# A nanobody against a mycobacterial DUF732 protein

The starting design is a 114-residue nanobody that lies across a mostly helical surface of a DUF732 domain-containing protein from Mycobacterium sp. GA-1285. All structures and binding outcomes here are computed predictions, with no experimental measurement behind them.

Target, possibly one domain of the full protein: MVCAVPAGADNQDQQFFRTLDSLGFVVSDPPLVVSQGHMICDEGLAHGVSWGEIHSQLLQWGYSHESASVIAIAAIETYCPAYQSVADQIAEGI

Starting nanobody: QVQLQESGGGLVQAGGSLRLSCAASGSISSISQAGWYRQAPGKQREFVAISIGDYINYAGSVKGRFTISRDNAKNTVYLQMNSLEPEDTAVYYCNVLVYFKEYWGQGTQVTVSA

In silico complex, binder last:
Amino acid sequence: MVCAVPAGADNQDQQFFRTLDSLGFVVSDPPLVVSQGHMICDEGLAHGVSWGEIHSQLLQWGYSHESASVIAIAAIETYCPAYQSVADQIAEGI
Amino acid sequence: QVQLQESGGGLVQAGGSLRLSCAASGSISSISQAGWYRQAPGKQREFVAISIGDYINYAGSVKGRFTISRDNAKNTVYLQMNSLEPEDTAVYYCNVLVYFKEYWGQGTQVTVSA
Repeated sequence: MVCAVPAGADNQDQQFFRTLDSLGFVVSDPPLVVSQGHMICDEGLAHGVSWGEIHSQLLQWGYSHESASVIAIAAIETYCPAYQSVADQIAEGI
Repeated sequence: QVQLQESGGGLVQAGGSLRLSCAASGSISSISQAGWYRQAPGKQREFVAISIGDYINYAGSVKGRFTISRDNAKNTVYLQMNSLEPEDTAVYYCNVLVYFKEYWGQGTQVTVSA
């Protein structure tokens, strides 16, 4: 019997939460935060949406400037690492 | 370009039901976030329901009576409104996010008579 369980969304979501926790981000609504994290990659960066536009929407969702940067970096590193250059720019404040 | 068309509003007696529809058309492949808001005369627009991926939430005043849903094949968002009360009387607006761009419908009137 082959019981290979490929890396999936719930495995990535757990890594996403570990990354957020290591950066001091308190998650009060995990399904919401996961949905927003995926959206940054799938509806945002993958479609050429700028960090400025994504950042503006994160603020509208109620994130502070700092927490907006944290969720975006964690989402990129977990869900869309091809966009690491964007995460690096966010971390540098440019 | 994305256009939104709300429908399904009207006049209904208290205790009745209505189903609002919001059809999105234009250059759109999917809706990642959809929501319903309402505005009664002389009041600020208020949140009713939101859907972000699998996440769904409601304003406390409508929980258990209203249900947001989607038909992704039709790019259409619904609001099923049951057990309607006169206090639900308002213009209802559909709001969607497509690629982090916000779009609003023109609104549909819901009037609940005692």

Numbering is sequential along each chain rather than by an antibody scheme. In CDR3, Phe100 nestles among the target's Met39, Ile40, Glu43, Gly44, Val49, Ile54, Gln57 and Trp61. Leu97 rests on target Met39 and Gln57, and Tyr99 on target Glu43 and His47.

In CDR1, Ser30 and Gln33 hydrogen-bond to target Glu43 and Trp61 respectively, while Ser32 touches target Met39 and Glu43. In CDR2, Ile52 makes a backbone hydrogen bond with target Ser35. Tyr55 hydrogen-bonds to target Asp29 and leans on Pro31 and Leu32 nearby.

Each step makes substitutions in the incumbent, the best nanobody so far, and is compared with it.

## CDR3 and its neighbours

Step 1 combines Leu97Phe, Tyr99Val and Phe100Arg, and is predicted to bind much more weakly. The model finds no reliable pose, so any explanation is an inference from the old contacts. Arginine brings a charge to the largely nonpolar pocket around Phe100, though both flanking contacts change too.

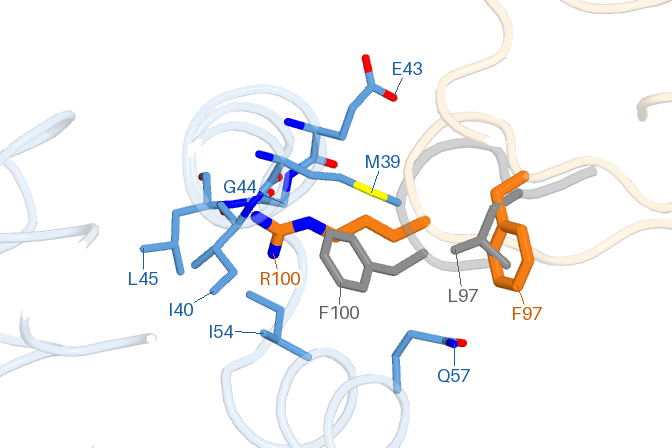
Phe100Arg and Leu97Phe overlaid on the earlier pose near target Met39, Ile40 and Gln57, with old side chains gray, new ones orange and target residues blue. Throughout, dashed lines are the polar contacts of just the one model drawn; some don't hold up in repeat predictions, and the text doesn't count them.

Step 2, Ile52Leu with Phe100Tyr, is far less likely to bind, by the model. Both look conservative, yet no convincing complex forms. Leucine could in principle keep the backbone bond to target Ser35, while tyrosine adds a hydroxyl that needs both room and a partner in the pocket.

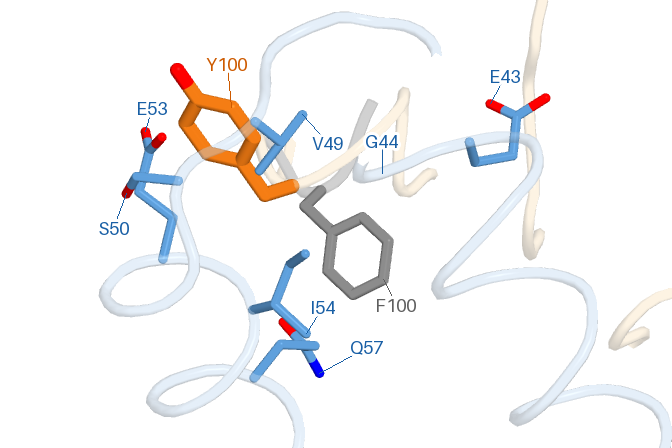
Phe100Tyr overlaid on the earlier pose near target Gly44, Val49 and Ile54.

In step 3, Ser32Asn and Leu97Pro are predicted to be very harmful together. Both original residues touch target Met39, and the variant has no dependable placement. Proline removes a backbone NH and may distort CDR3, while asparagine may crowd the spot serine fills.

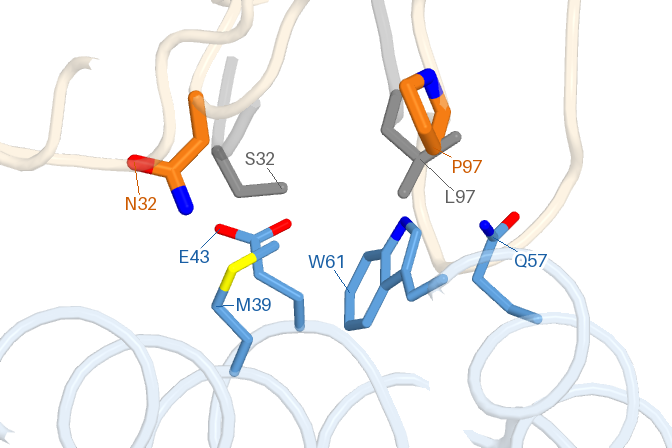
Ser32Asn and Leu97Pro beside target Met39, Glu43 and Gln57.

Ser32Leu and Tyr99Ser, in step 4, give much weaker predicted binding. The pose becomes uncertain, perhaps because leucine adds bulk against target Met39 and Glu43, or because serine covers too little of target His47.

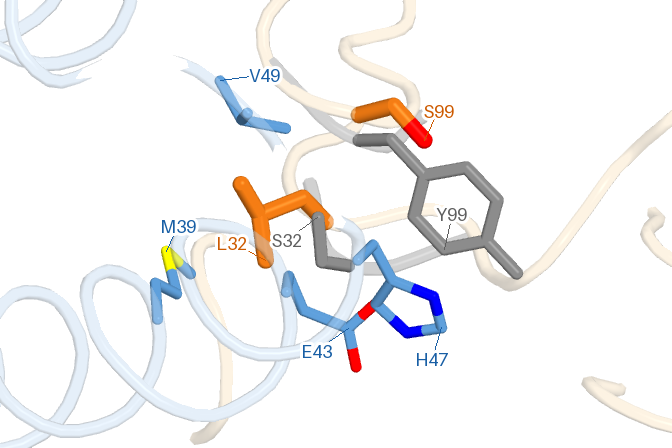
Tyr99Ser and Ser32Leu near target Met39, Glu43 and His47.

Step 5 pairs Tyr99Trp with Phe100Tyr, and the model rates binding far less likely. Both rings grow where the incumbent already lies against target Glu43, and no settled pose results. Tyr100 has now appeared in two poor variants, though never alone.

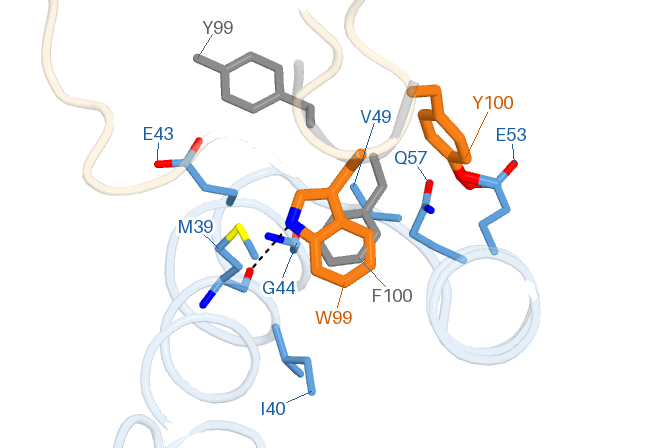
Phe100Tyr and Tyr99Trp near target Glu43, Gly44 and Val49.

Step 6 makes Ile28Val and Tyr99Leu, is predicted to bind more tightly, and becomes the incumbent. Position 28 has no consistent target contact before or after. Leu99 gives up tyrosine's contact with target Glu43, keeps His47 and reaches Val49, a natural partner for an aliphatic side chain. The nanobody's Lys101 also gains a salt bridge to target Glu53. That points toward position 99, but the two substitutions are not separated.

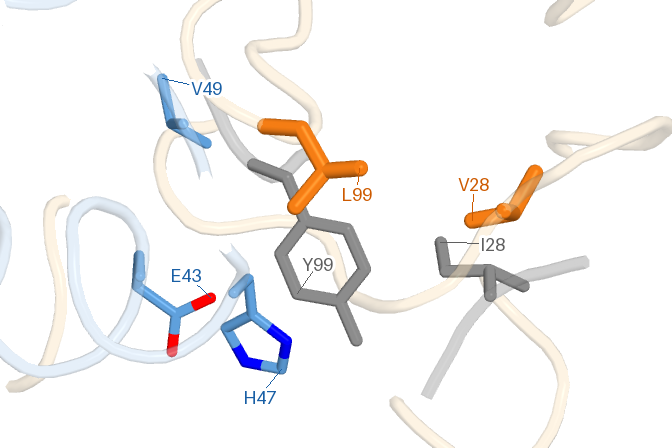
Tyr99Leu and Ile28Val, with target Glu43, His47 and Val49.

## The surface around target Ser35, Met39 and Gln57

With Ile52Thr, Asp54Ser and Leu97Asn, step 7 is predicted to bind far more weakly. In the incumbent, Ile52 rests on target Ser35 and Asp54 only grazes it. The variant cannot be docked reliably, plausibly because threonine and asparagine shrink the nonpolar surface offered to target Ser35 and Met39.

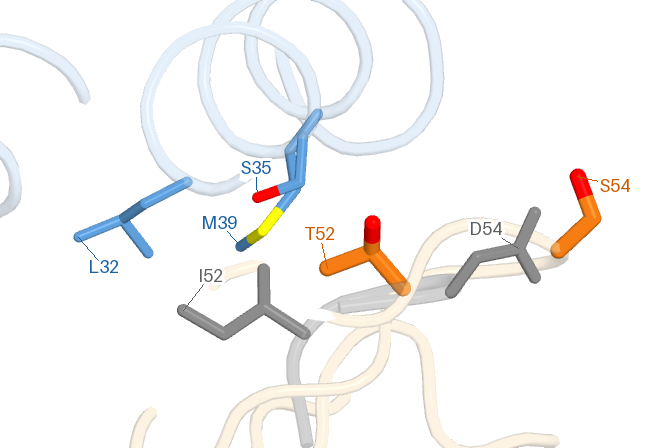
Ile52Thr and Asp54Ser near target Leu32, Ser35 and Met39.

Step 8 introduces Gln33Arg, Leu97Gln and Leu99Arg, a set predicted to be severely harmful. No clear pose survives. Arginine cannot accept a hydrogen bond from target Trp61 as glutamine can, and both leucines turn polar where they cover target Met39 and Val49.

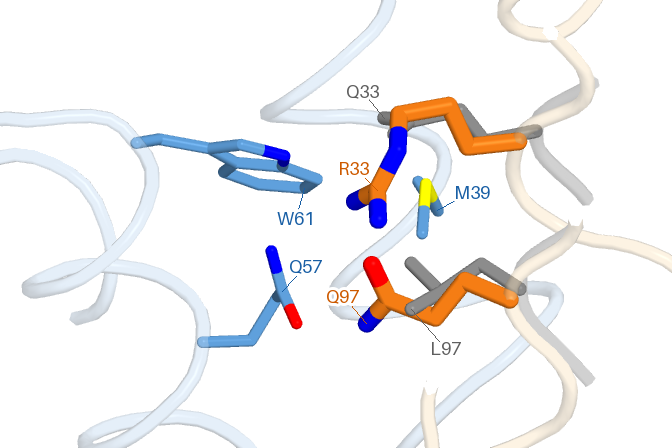
Leu97Gln and Gln33Arg overlaid on the earlier pose near target Met39, Gln57 and Trp61.

Asp54Thr plus Phe100Thr makes step 9 much less likely to bind, by the model, which cannot place it with confidence. Asp54 has little contact to lose, so suspicion falls on Thr100, probably too short to fill the space between target Ile40, Val49 and Ile54.

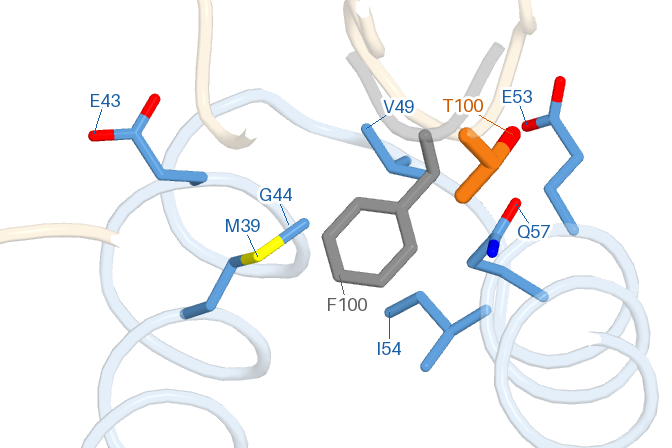
Phe100Thr overlaid on the earlier pose near target Met39, Val49 and Ile54.

For step 10, Ile52Asp and Leu97His, predicted binding is again far weaker. The pose is unresolved. Aspartate puts a charge where isoleucine covers target Ser35, and histidine's flat, polar ring may suit target Met39 less well than leucine.

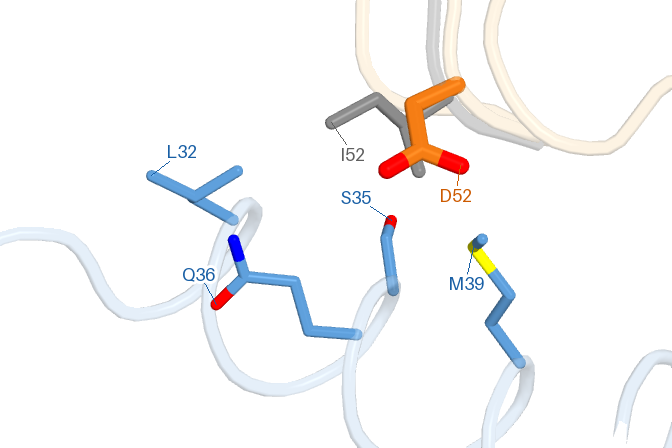
Ile52Asp overlaid on the earlier pose near target Leu32, Ser35 and Gln36.

## The pocket and its rim

Step 11, Phe100Arg with Lys101Gly, is predicted to be highly harmful. It removes both the ring in the pocket and the charge that pairs with target Glu53, and yields no credible complex. Acidic target residues nearby do not seem enough to make arginine a replacement for Phe100.

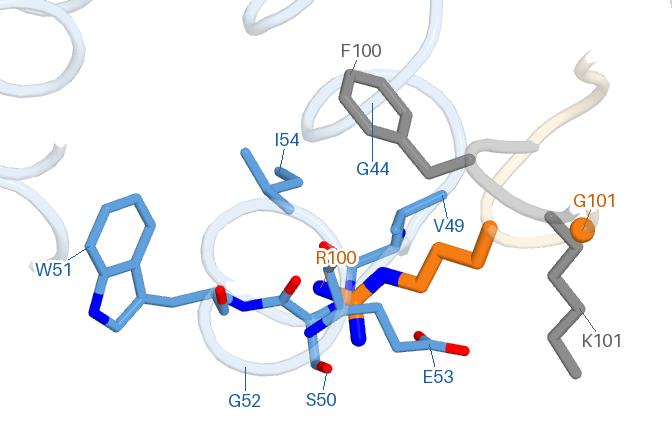
Phe100Arg and Lys101Gly overlaid on the earlier pose near target Val49, Glu53 and Ile54.

Step 12 brings Ser32Gly, Asp54Gly and Leu97Ile, and is more likely to bind, by the model, so it takes over as incumbent. Gly32 only brushes target Met39 and Glu43, Gly54 stays marginal at target Ser35, and Ile97 keeps leucine's partners. Phe100 regains a contact with target Trp61 that the previous incumbent lacks. Trimming side chains may let the loops settle closer, but no single substitution can be credited.

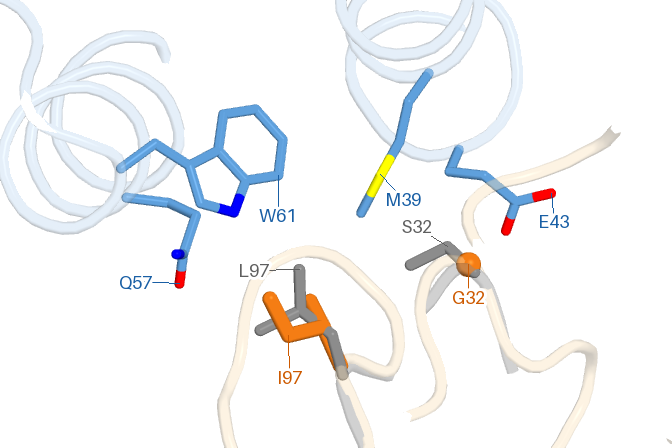
Leu97Ile and Ser32Gly near target Met39, Glu43 and Trp61.

## The outer contacts and the central patch

Tyr55Asn and Lys101Thr leave step 13 predicted to bind much more weakly, with no trustworthy pose. Asparagine lacks the reach and ring surface that tyrosine offers target Asp29, Pro31 and Leu32, and threonine cannot form the salt bridge to target Glu53. Either loss could matter.

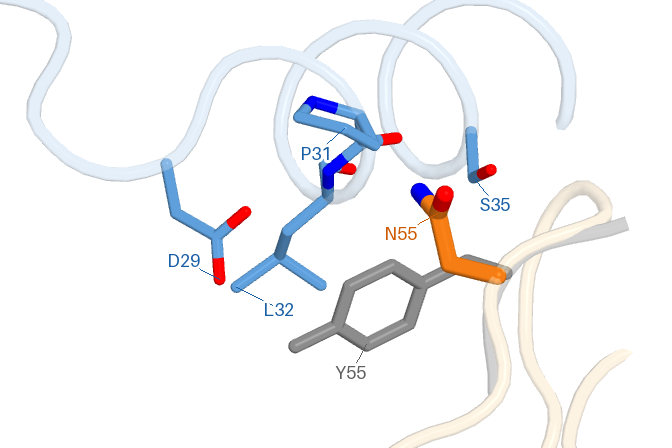
Tyr55Asn overlaid on the earlier pose near target Asp29, Pro31 and Leu32.

In step 14, Ser29Thr and Ile97Leu are predicted to be helpful, and both are carried forward. Serine has no lasting target contact, whereas Thr29 rests on target His47, perhaps through its extra methyl group. The restored Leu97 meets target Met39 and Gln57 just as isoleucine does, so the contacts do not show whether that reversal contributes.

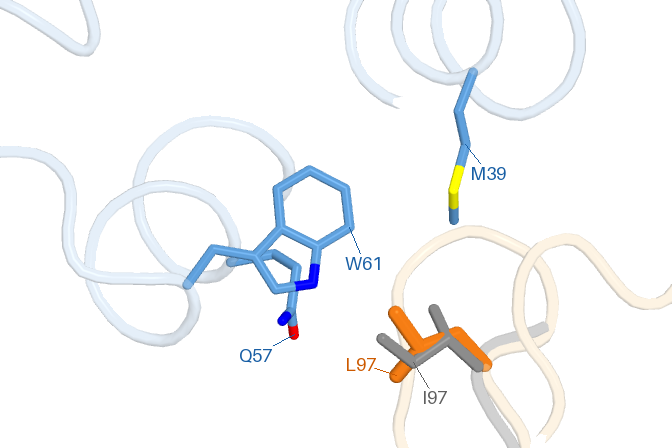
Ile97Leu beside target Met39, Gln57 and Trp61.

Step 15 installs Gly32Tyr, Leu97Tyr and Phe100Tyr, and is predicted to bind far more weakly. This variant does have a pose, and even gains hydrogen bonds: Tyr97 to target Gln57, and Tyr100 to the backbone of target Met39 and Ile40. Tyr32 lies against target Met39 and Glu43. However, position 97 loses target Met39, position 100 loses target Trp61 and its packing on Ile40, and Leu99 leaves target Val49. The new bonds apparently fail to compensate for the disturbed nonpolar fit.

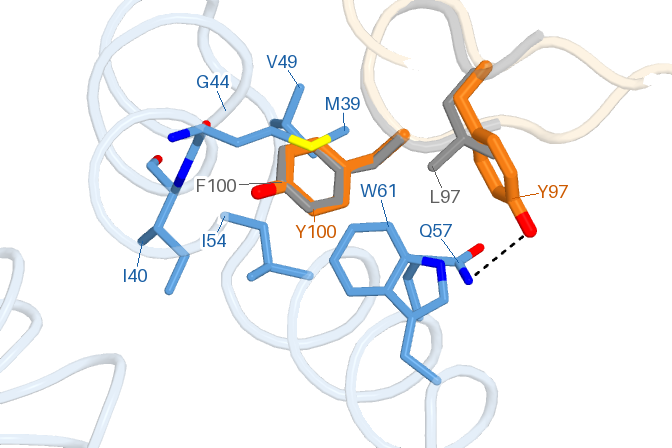
Phe100Tyr and Leu97Tyr near target Met39, Ile40, Gln57 and Trp61.

Step 16, with Gly54Asn, Phe100Ser and Lys101Trp, is much less likely to bind, by the model. No firm pose emerges. Serine would leave the pocket largely empty, and tryptophan has no charge for target Glu53. Position 54 hardly meets the target, so the contacts say little about asparagine.

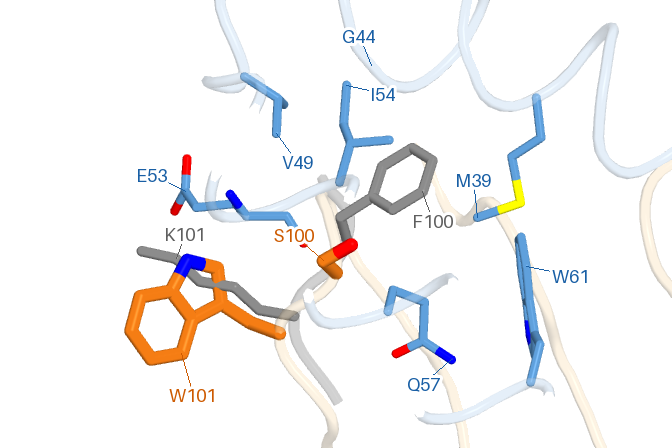
Phe100Ser and Lys101Trp overlaid on the earlier pose near target Val49, Glu53 and Ile54.

## The whole interface

The best design is the one from step 14, carrying Ile28Val, Ser29Thr, Ser32Gly, Asp54Gly and Tyr99Leu. It is predicted to bind much more tightly than the start, and its interface is modelled with confidence.

Final nanobody: QVQLQESGGGLVQAGGSLRLSCAASGSVTSIGQAGWYRQAPGKQREFVAISIGGYINYAGSVKGRFTISRDNAKNTVYLQMNSLEPEDTAVYYCNVLVLFKEYWGQGTQVTVSA

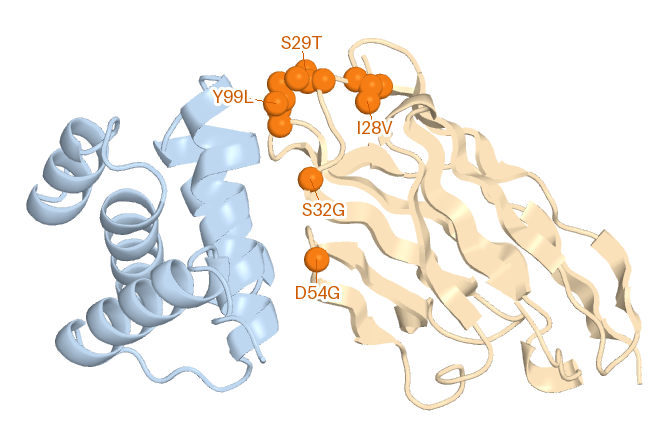
The final complex, with the target pale blue, the nanobody pale orange and side chains that differ from the start as orange spheres.

Because every step changes several residues, preferences at individual positions remain inferences. The predictions favor phenylalanine at position 100, in the pocket lined by target Met39, Ile40, Val49, Ile54 and Trp61. Beside it they favor leucine or isoleucine at 97 against target Met39 and Gln57, and leucine at 99 against target His47 and Val49.

Around that core, the favored design uses Lys101 for target Glu53, Tyr55 for target Asp29, Pro31 and Leu32, and Ile52 for target Ser35. Ser30 and Gln33 supply hydrogen bonds to target Glu43 and Trp61, Thr29 touches target His47, and glycines occupy 32 and 54.

The predictions argue against bulk at 32, against rings or polar side chains at 97, and against charged, small or hydroxyl-bearing replacements for Phe100. Above all, they favor a snug nonpolar centre over extra hydrogen bonds that come at its expense.